# Mutating a minibinder against ribosomal protein uL5

The starting design is a 65-residue helical minibinder that lays its first and third helices across strands and loops of large ribosomal subunit protein uL5. All structures and binding effects here are a prediction model's estimates, not measurements.

Target: MADQAYEPRLKTEYRERIRKSLKDRFGYSNEMQIPKLEKIVINMGVGEAVADSKKIQSAMADLAKIAGQKPVSTKARTSIAGFKLREGMTVGCKVTLRKDRMYEFLDRLITIALPRVKDFRGLKPTSFDGRGNYAMGLKEHIVFPEINYDQIDQIWGMDIIVTTTAKTDDEARELLKEFQFPFVQQ

Starting design: MDVKDVYIEIAEGASEEEIKKQLDELSAEELKSLFTMVQSMSSSQAEQYEKLVKEFLIEKIKEEQ

This is the structural model for those sequences.
Amino acid sequence: MADQAYEPRLKTEYRERIRKSLKDRFGYSNEMQIPKLEKIVINMGVGEAVADSKKIQSAMADLAKIAGQKPVSTKARTSIAGFKLREGMTVGCKVTLRKDRMYEFLDRLITIALPRVKDFRGLKPTSFDGRGNYAMGLKEHIVFPEINYDQIDQIWGMDIIVTTTAKTDDEARELLKEFQFPFVQQ
Amino acid sequence: MDVKDVYIEIAEGASEEEIKKQLDELSAEELKSLFTMVQSMSSSQAEQYEKLVKEFLIEKIKEEQ
């Protein structure tokens, strides 16, 4: 049995094809100018955790299955007098994926999760921050294969931001297109 | 503070008061980008934040005229 150096499919695609495609398209002279994925932040805001810590633990368990990495809880940063929400109260959970886990998650998102979205018509090609970072949302986390619909406590929505090293939204959009992001065609 | 950082705080469920402070520091151009990003959100409070960002955008545009 030969030892095989494992590499996520999309990481191989980036190294072997996408870098060259972007260099040819944008005319980069320096290899360091070529855009790449930096990280993916996944957030599940549960809100109800203010009243029920079991829901936050359920959401964290589900996110851990999807991400392959243990998430952290997210907490309110400012107390508001007269309201139930106080500084330090848990309001959700998040996970930050980098390197191999980032590429593995992205592959499952594009090839499995997005095709399972009801009435999916494509990702919005304009949800960029002006500096090459992309934001998207999923209404139901059950679109991921790691989640067993019969065993979940609740259906949770997810907010995903893909951070890149691109300097402009146009470069970032082309990077994501090369990864086969299913943007709505205009 | 970067637009992406404000978006992440909204997604994490930061208080409306905290978000308002961040929105005051953004330019009209940055608020337009944030508005587009918030429209993509799935969180239960997305509609609330979309309205809030729109209000700040409108005010910022008036101030910059």

At the binder's N-terminus, Asp2 forms a salt bridge with target Arg131. Along helix 1, Val3 rests on target Asp129, Lys4 on target Asn133, Tyr7 and Ile8 on target Ile161, and Ala11 on target Asn43, while Glu12 pairs with target Lys94. Helix 3 lines the target loop from Lys124 to Asp129, and binder Ser42, just beyond it, hydrogen-bonds to target Asp159.

Each design is made from and compared with the baseline, the best design so far.

## 1. E18G

E18G appears inconsequential for predicted binding, and the baseline stays. Glu18, in binder helix 2, forms a salt bridge with target Arg77, whereas glycine only grazes target Thr78. That charge pair seems dispensable.

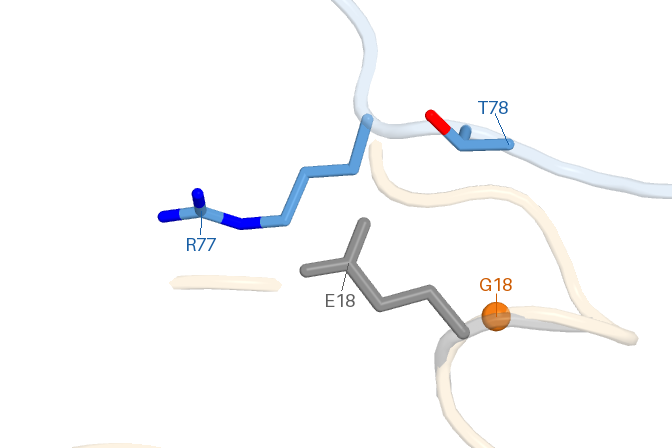
E18G near target Arg77 and Thr78, with the old side chain gray, the new one orange and target residues blue. Dashes in these pictures mark polar contacts in a single prediction; the text follows the consensus of the predictions, so the two can differ.

## 2. E12T

With E12T, the predicted affinity of the binder for the target falls sharply, so Glu12 stays. This helix 1 glutamate lies against target Thr74 and pairs with target Lys94; the variant has no reliable placement. Threonine, short and neutral, presumably cannot replace the salt bridge.

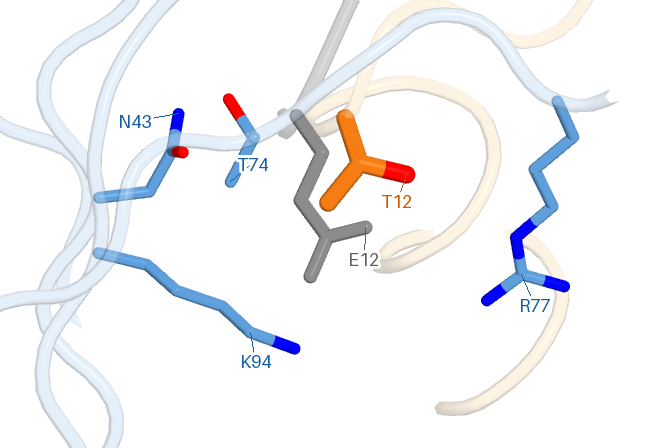
E12T with target Asn43, Thr74, Arg77 and Lys94.

## 3. K4E

In this binder, K4E greatly reduces modelled binding and is dropped. Lys4 in helix 1 rests on target Asn133, but with glutamate the binder's position becomes uncertain. Repulsion from nearby target Asp129 is a plausible cause.

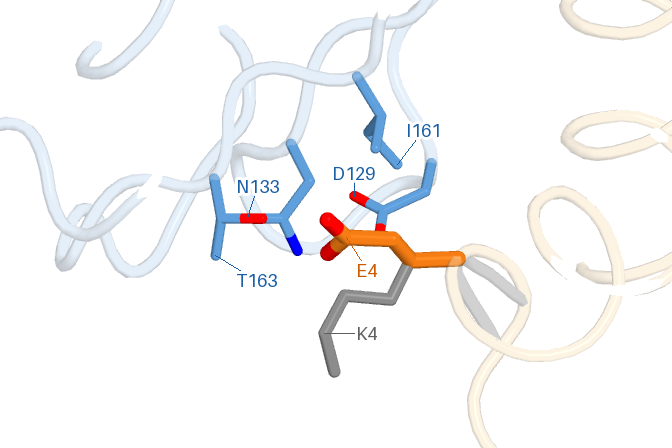
K4E laid onto the baseline pose, with target Asp129, Asn133, Ile161 and Thr163.

## 4. M41Y and S42E

The variant carrying M41Y and S42E has a predicted affinity far below the baseline's and is discarded. In the binder loop after helix 3, Met41 touches target Asp159, while Ser42 hydrogen-bonds to that aspartate and to the backbone of target Leu138 and Met158. No dependable pose emerges for the variant. Added bulk or charge could be responsible, but the mutations cannot be judged separately.

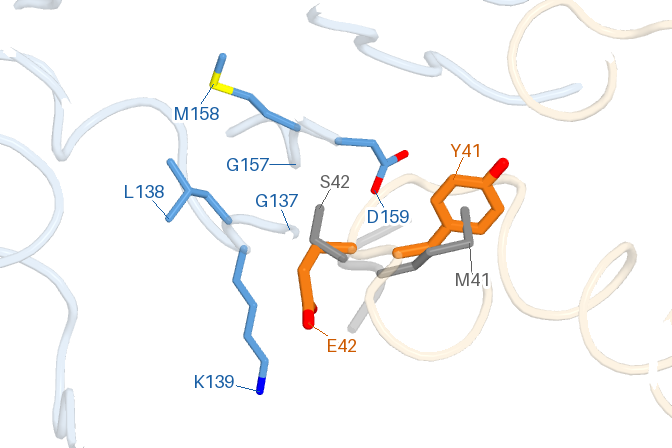
M41Y and S42E with target Gly137 to Lys139 and Gly157 to Asp159.

## 5. V3K

K is not kept at this position: V3K probably impairs binding severely, according to the prediction. Val3, early in binder helix 1, sits against target Asp129. Lysine might seem a natural partner for that acid, yet the variant cannot be placed with confidence, suggesting that a compact fit matters more than charge here.

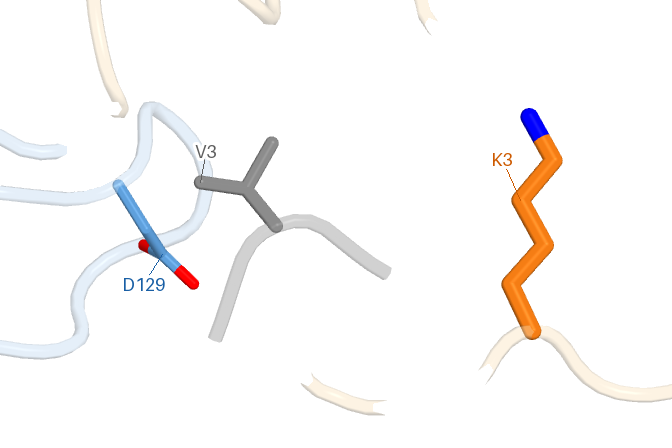
V3K laid onto the baseline pose, beside target Asp129.

## 6. K4L

K4L is predicted to render the binder far more potent at binding the target, and this design becomes the baseline. Leucine rests on target Asn133 as lysine did. Elsewhere, binder Ala11 and Thr36 trade packing for hydrogen bonds, Ala11 with target Asn43 and Thr36 with target Thr126 and Ser127, while binder Met41 eases off target Asp159. Since leucine outperforms both lysine and glutamate, this spot near target Ile161 seems to prefer a nonpolar side chain.

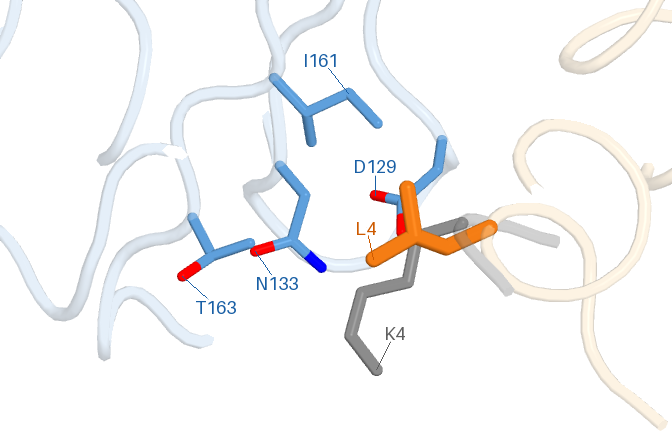
K4L with target Asp129, Asn133, Ile161 and Thr163.

## 7. V3N

V3N appears highly detrimental to computed binding, so Val3 stays. Asparagine keeps valine's contact with target Asp129 and adds a hydrogen bond to its backbone, but the binder shifts. Binder Tyr7 leaves target Ala135 for hydrogen bonds with target Asn43 and Asp159, binder Ile8 loses target Ile161, and binder Glu9 loses a salt bridge to target Arg77. Together with V3K, this suggests that valine helps seat helix 1.

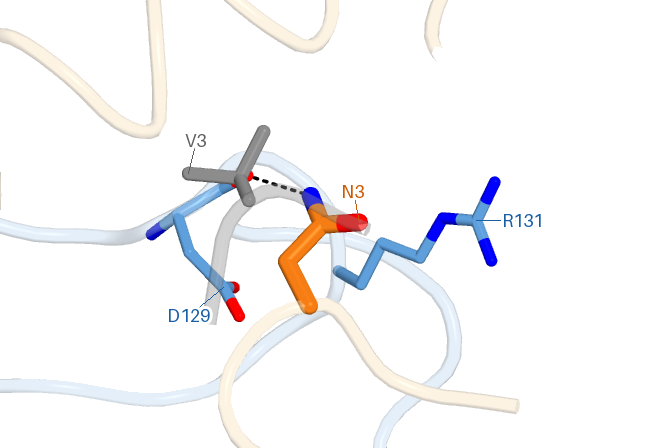
V3N with target Asp129 and Arg131.

## 8. I8V

With I8V, predicted affinity stays about where it was, and the baseline is unchanged. The shorter helix 1 side chain only brushes target Ile161, and binder Ala11 loses its hydrogen bond to target Asn43. Both losses seem tolerable.

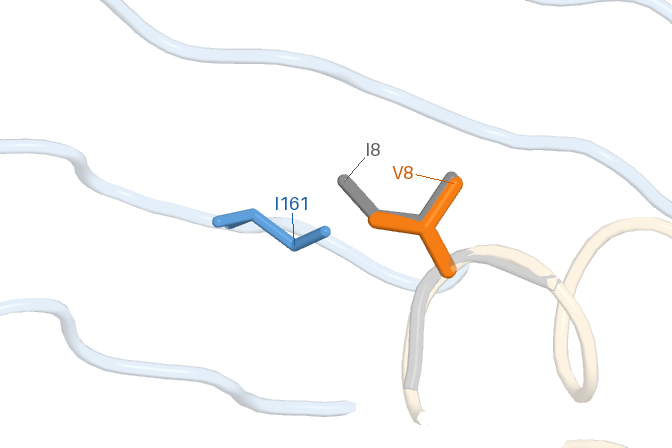
I8V beside target Ile161.

## 9. Q45M

In this binder, Q45M does not appreciably alter modelled binding and is not kept. Neither glutamine nor methionine at this helix 4 position makes lasting contact with the target.

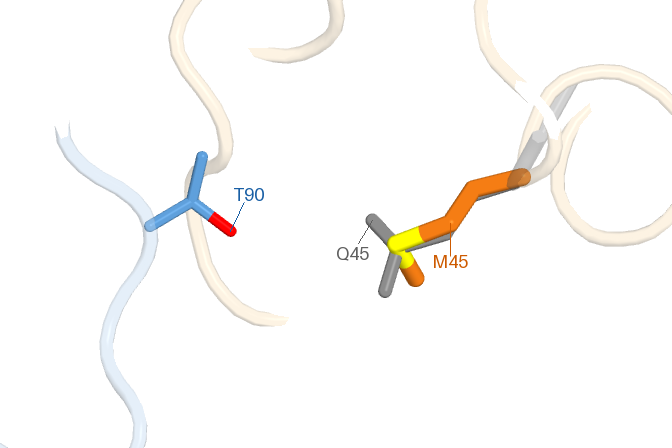
Q45M with target Thr90.

## 10. I8M and S40A

The variant with I8M and S40A shows increased predicted affinity and becomes the baseline. In helix 1, Met8 takes over isoleucine's contact with target Ile161. In helix 3, Ala40 keeps the backbone hydrogen bond to target Gly137 but gives up serine's bond to target Ser127. Hydrogen bonds from binder Thr36 to target Ser127 and binder Gln39 to target Lys124 also disappear. The contacts do not explain the gain, and neither mutation can take sole credit.

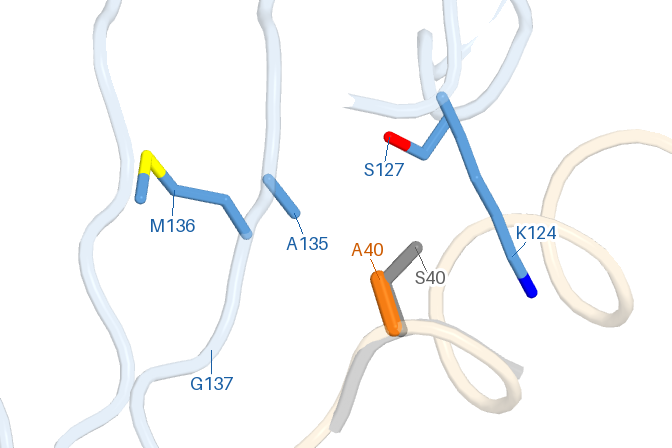
S40A with target Lys124, Ser127 and Ala135 to Gly137.

## 11. S42R and Q45E

S42R with Q45E probably makes little difference to computed binding, and neither is kept. In the binder loop, Arg42 retains the backbone hydrogen bond to target Asp159 and lies along target Gly137 to Lys139, but lacks serine's side-chain bonds to target Met158 and Asp159. In helix 4, Glu45 loses glutamine's faint contact with target Glu48. Gains elsewhere, such as binder Ala40 against target Met136, may offset the losses.

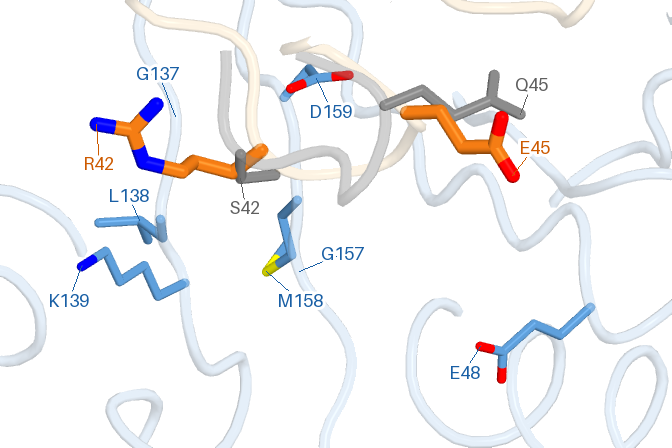
S42R and Q45E with target Glu48, Gly137 to Lys139 and Gly157 to Asp159.

## 12. A11L

A11L may render the binder more potent than the baseline, as modelled, and is carried forward. Ala11 in helix 1 offers a backbone hydrogen bond to target Asn43; leucine instead presses against both Asn43 and Asp159 of the target. Binder Gln39 gains a backbone hydrogen bond to target Lys124, while binder Met37 loses touch with target Ser127. The larger side chain plausibly fills spare room over the target's strands.

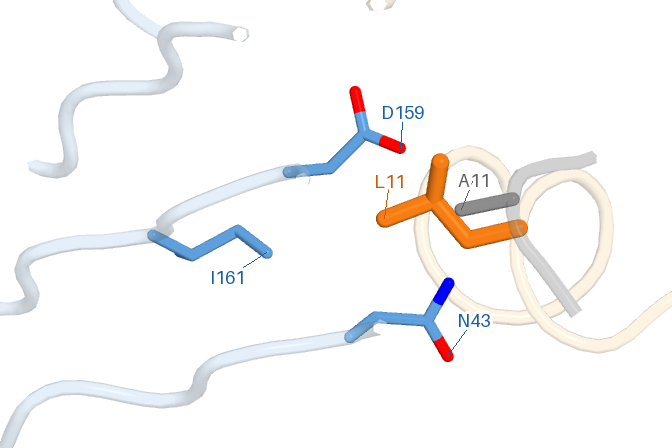
A11L with target Asn43, Asp159 and Ile161.

## 13. S42E and S43T

S42E with S43T appears detrimental to predicted binding, and both loop mutations are dropped. Glu42 gains a salt bridge to target Lys139 but loses serine's side-chain bonds to target Met158 and Asp159. Thr43 reaches target Gly157 to Asp159, where Ser43 has no stable contact, and binder Glu12 slips off target Thr74. An acid close to target Asp159 could be costly both here and in design 4, although S42E is never tested alone.

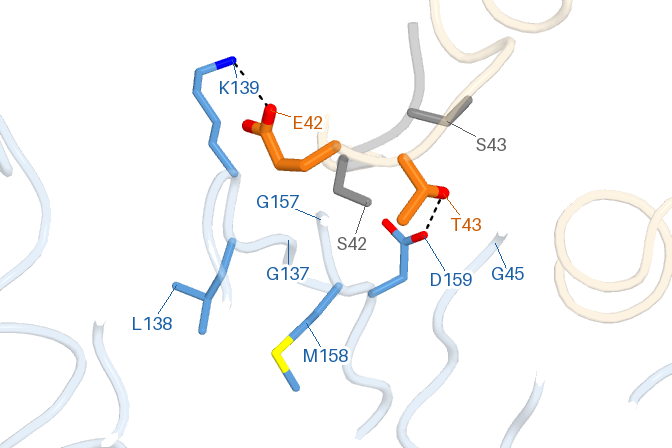
S42E and S43T with target Gly137 to Lys139 and Gly157 to Asp159.

## 14. S27N

With S27N, expected affinity is essentially unchanged, and the baseline stands. This binder loop position lies away from the target with either side chain.

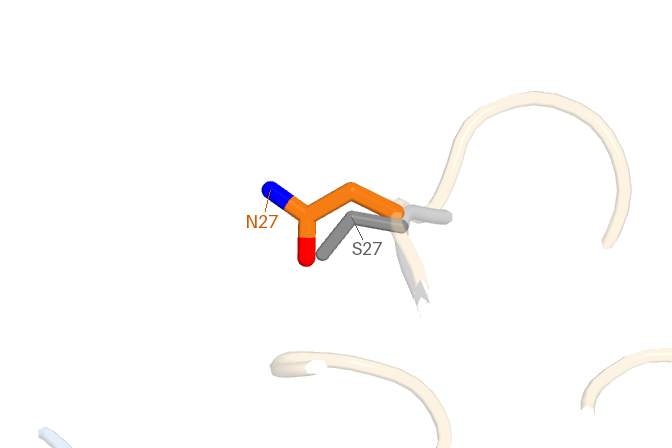
S27N, with no target residue close enough to draw.

## 15. M1P

In this binder, M1P leaves predicted binding much as it was and is not adopted. Neither N-terminal residue engages the target steadily, though binder Met37 regains its contact with target Ser127.

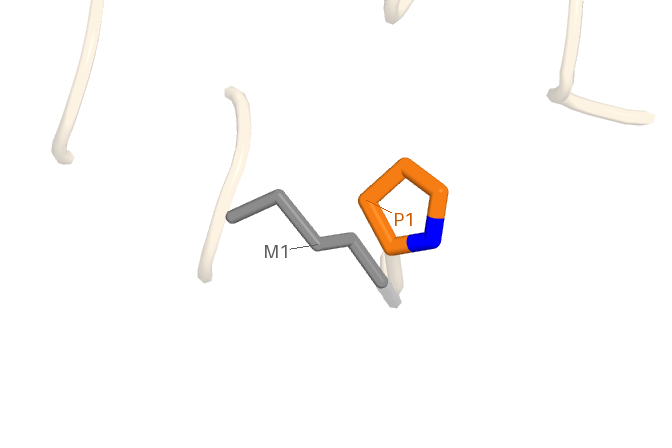
M1P, with no target residue within drawing range.

## 16. M41G

Variant M41G has decreased computed affinity relative to the baseline, so Met41 stays. This binder loop residue only skims target Lys139 and Asp159, and glycine's contacts are similarly faint. However, binder Ser42 switches its hydrogen bond from the backbone of target Met158 to that of Leu138, and binder Gln39 loses its bond to target Lys124. Glycine's flexibility may unsettle the loop.

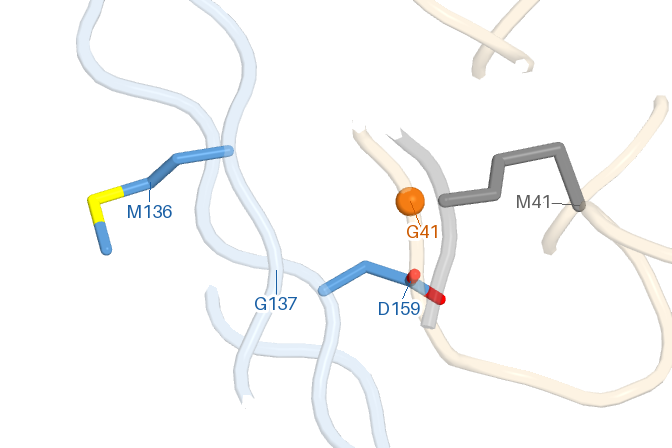
M41G with target Met136, Gly137 and Asp159.

## The best design

The best design is design 12, which carries K4L, I8M, A11L and S40A. It is predicted to bind far better than the starting design, with a confidently modelled interface.

Final design: MDVLDVYMEILEGASEEEIKKQLDELSAEELKSLFTMVQAMSSSQAEQYEKLVKEFLIEKIKEEQ

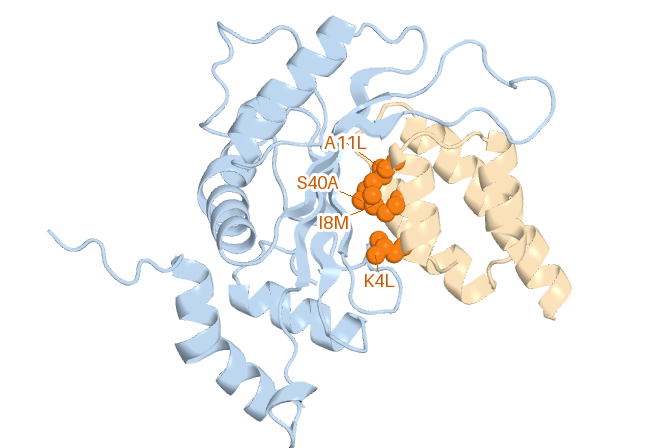
The final complex, with the target pale blue, the binder pale orange and side chains that differ from the start as orange spheres.

## What uL5 wants from a binder

The predictions favor a largely nonpolar face on binder helix 1: compact Val3 against target Asp129, Leu4 on target Asn133, Tyr7 and Met8 over target Ile161, and Leu11 reaching target Asn43 and Asp159. Acids flank this face, with binder Asp2 pairing with target Arg131 and binder Glu12 with target Lys94.

On helix 3, the favored design sets Met37 against target Phe128, Asp129 and Ala135, while Thr36, Gln39 and a small Ala40 hydrogen-bond to target Thr126, Lys124 and Gly137, respectively. In the following loop it keeps Met41 and the small, polar Ser42, which bonds to target Met158 and Asp159, although arginine at 42 is tolerated alongside Q45E.

The predictions disfavor lysine or asparagine at binder position 3, charge at 4, threonine at 12, glycine at 41 and, less certainly, glutamate at 42. The mutations tried at positions 1, 18, 27 and 45 offer little predicted benefit.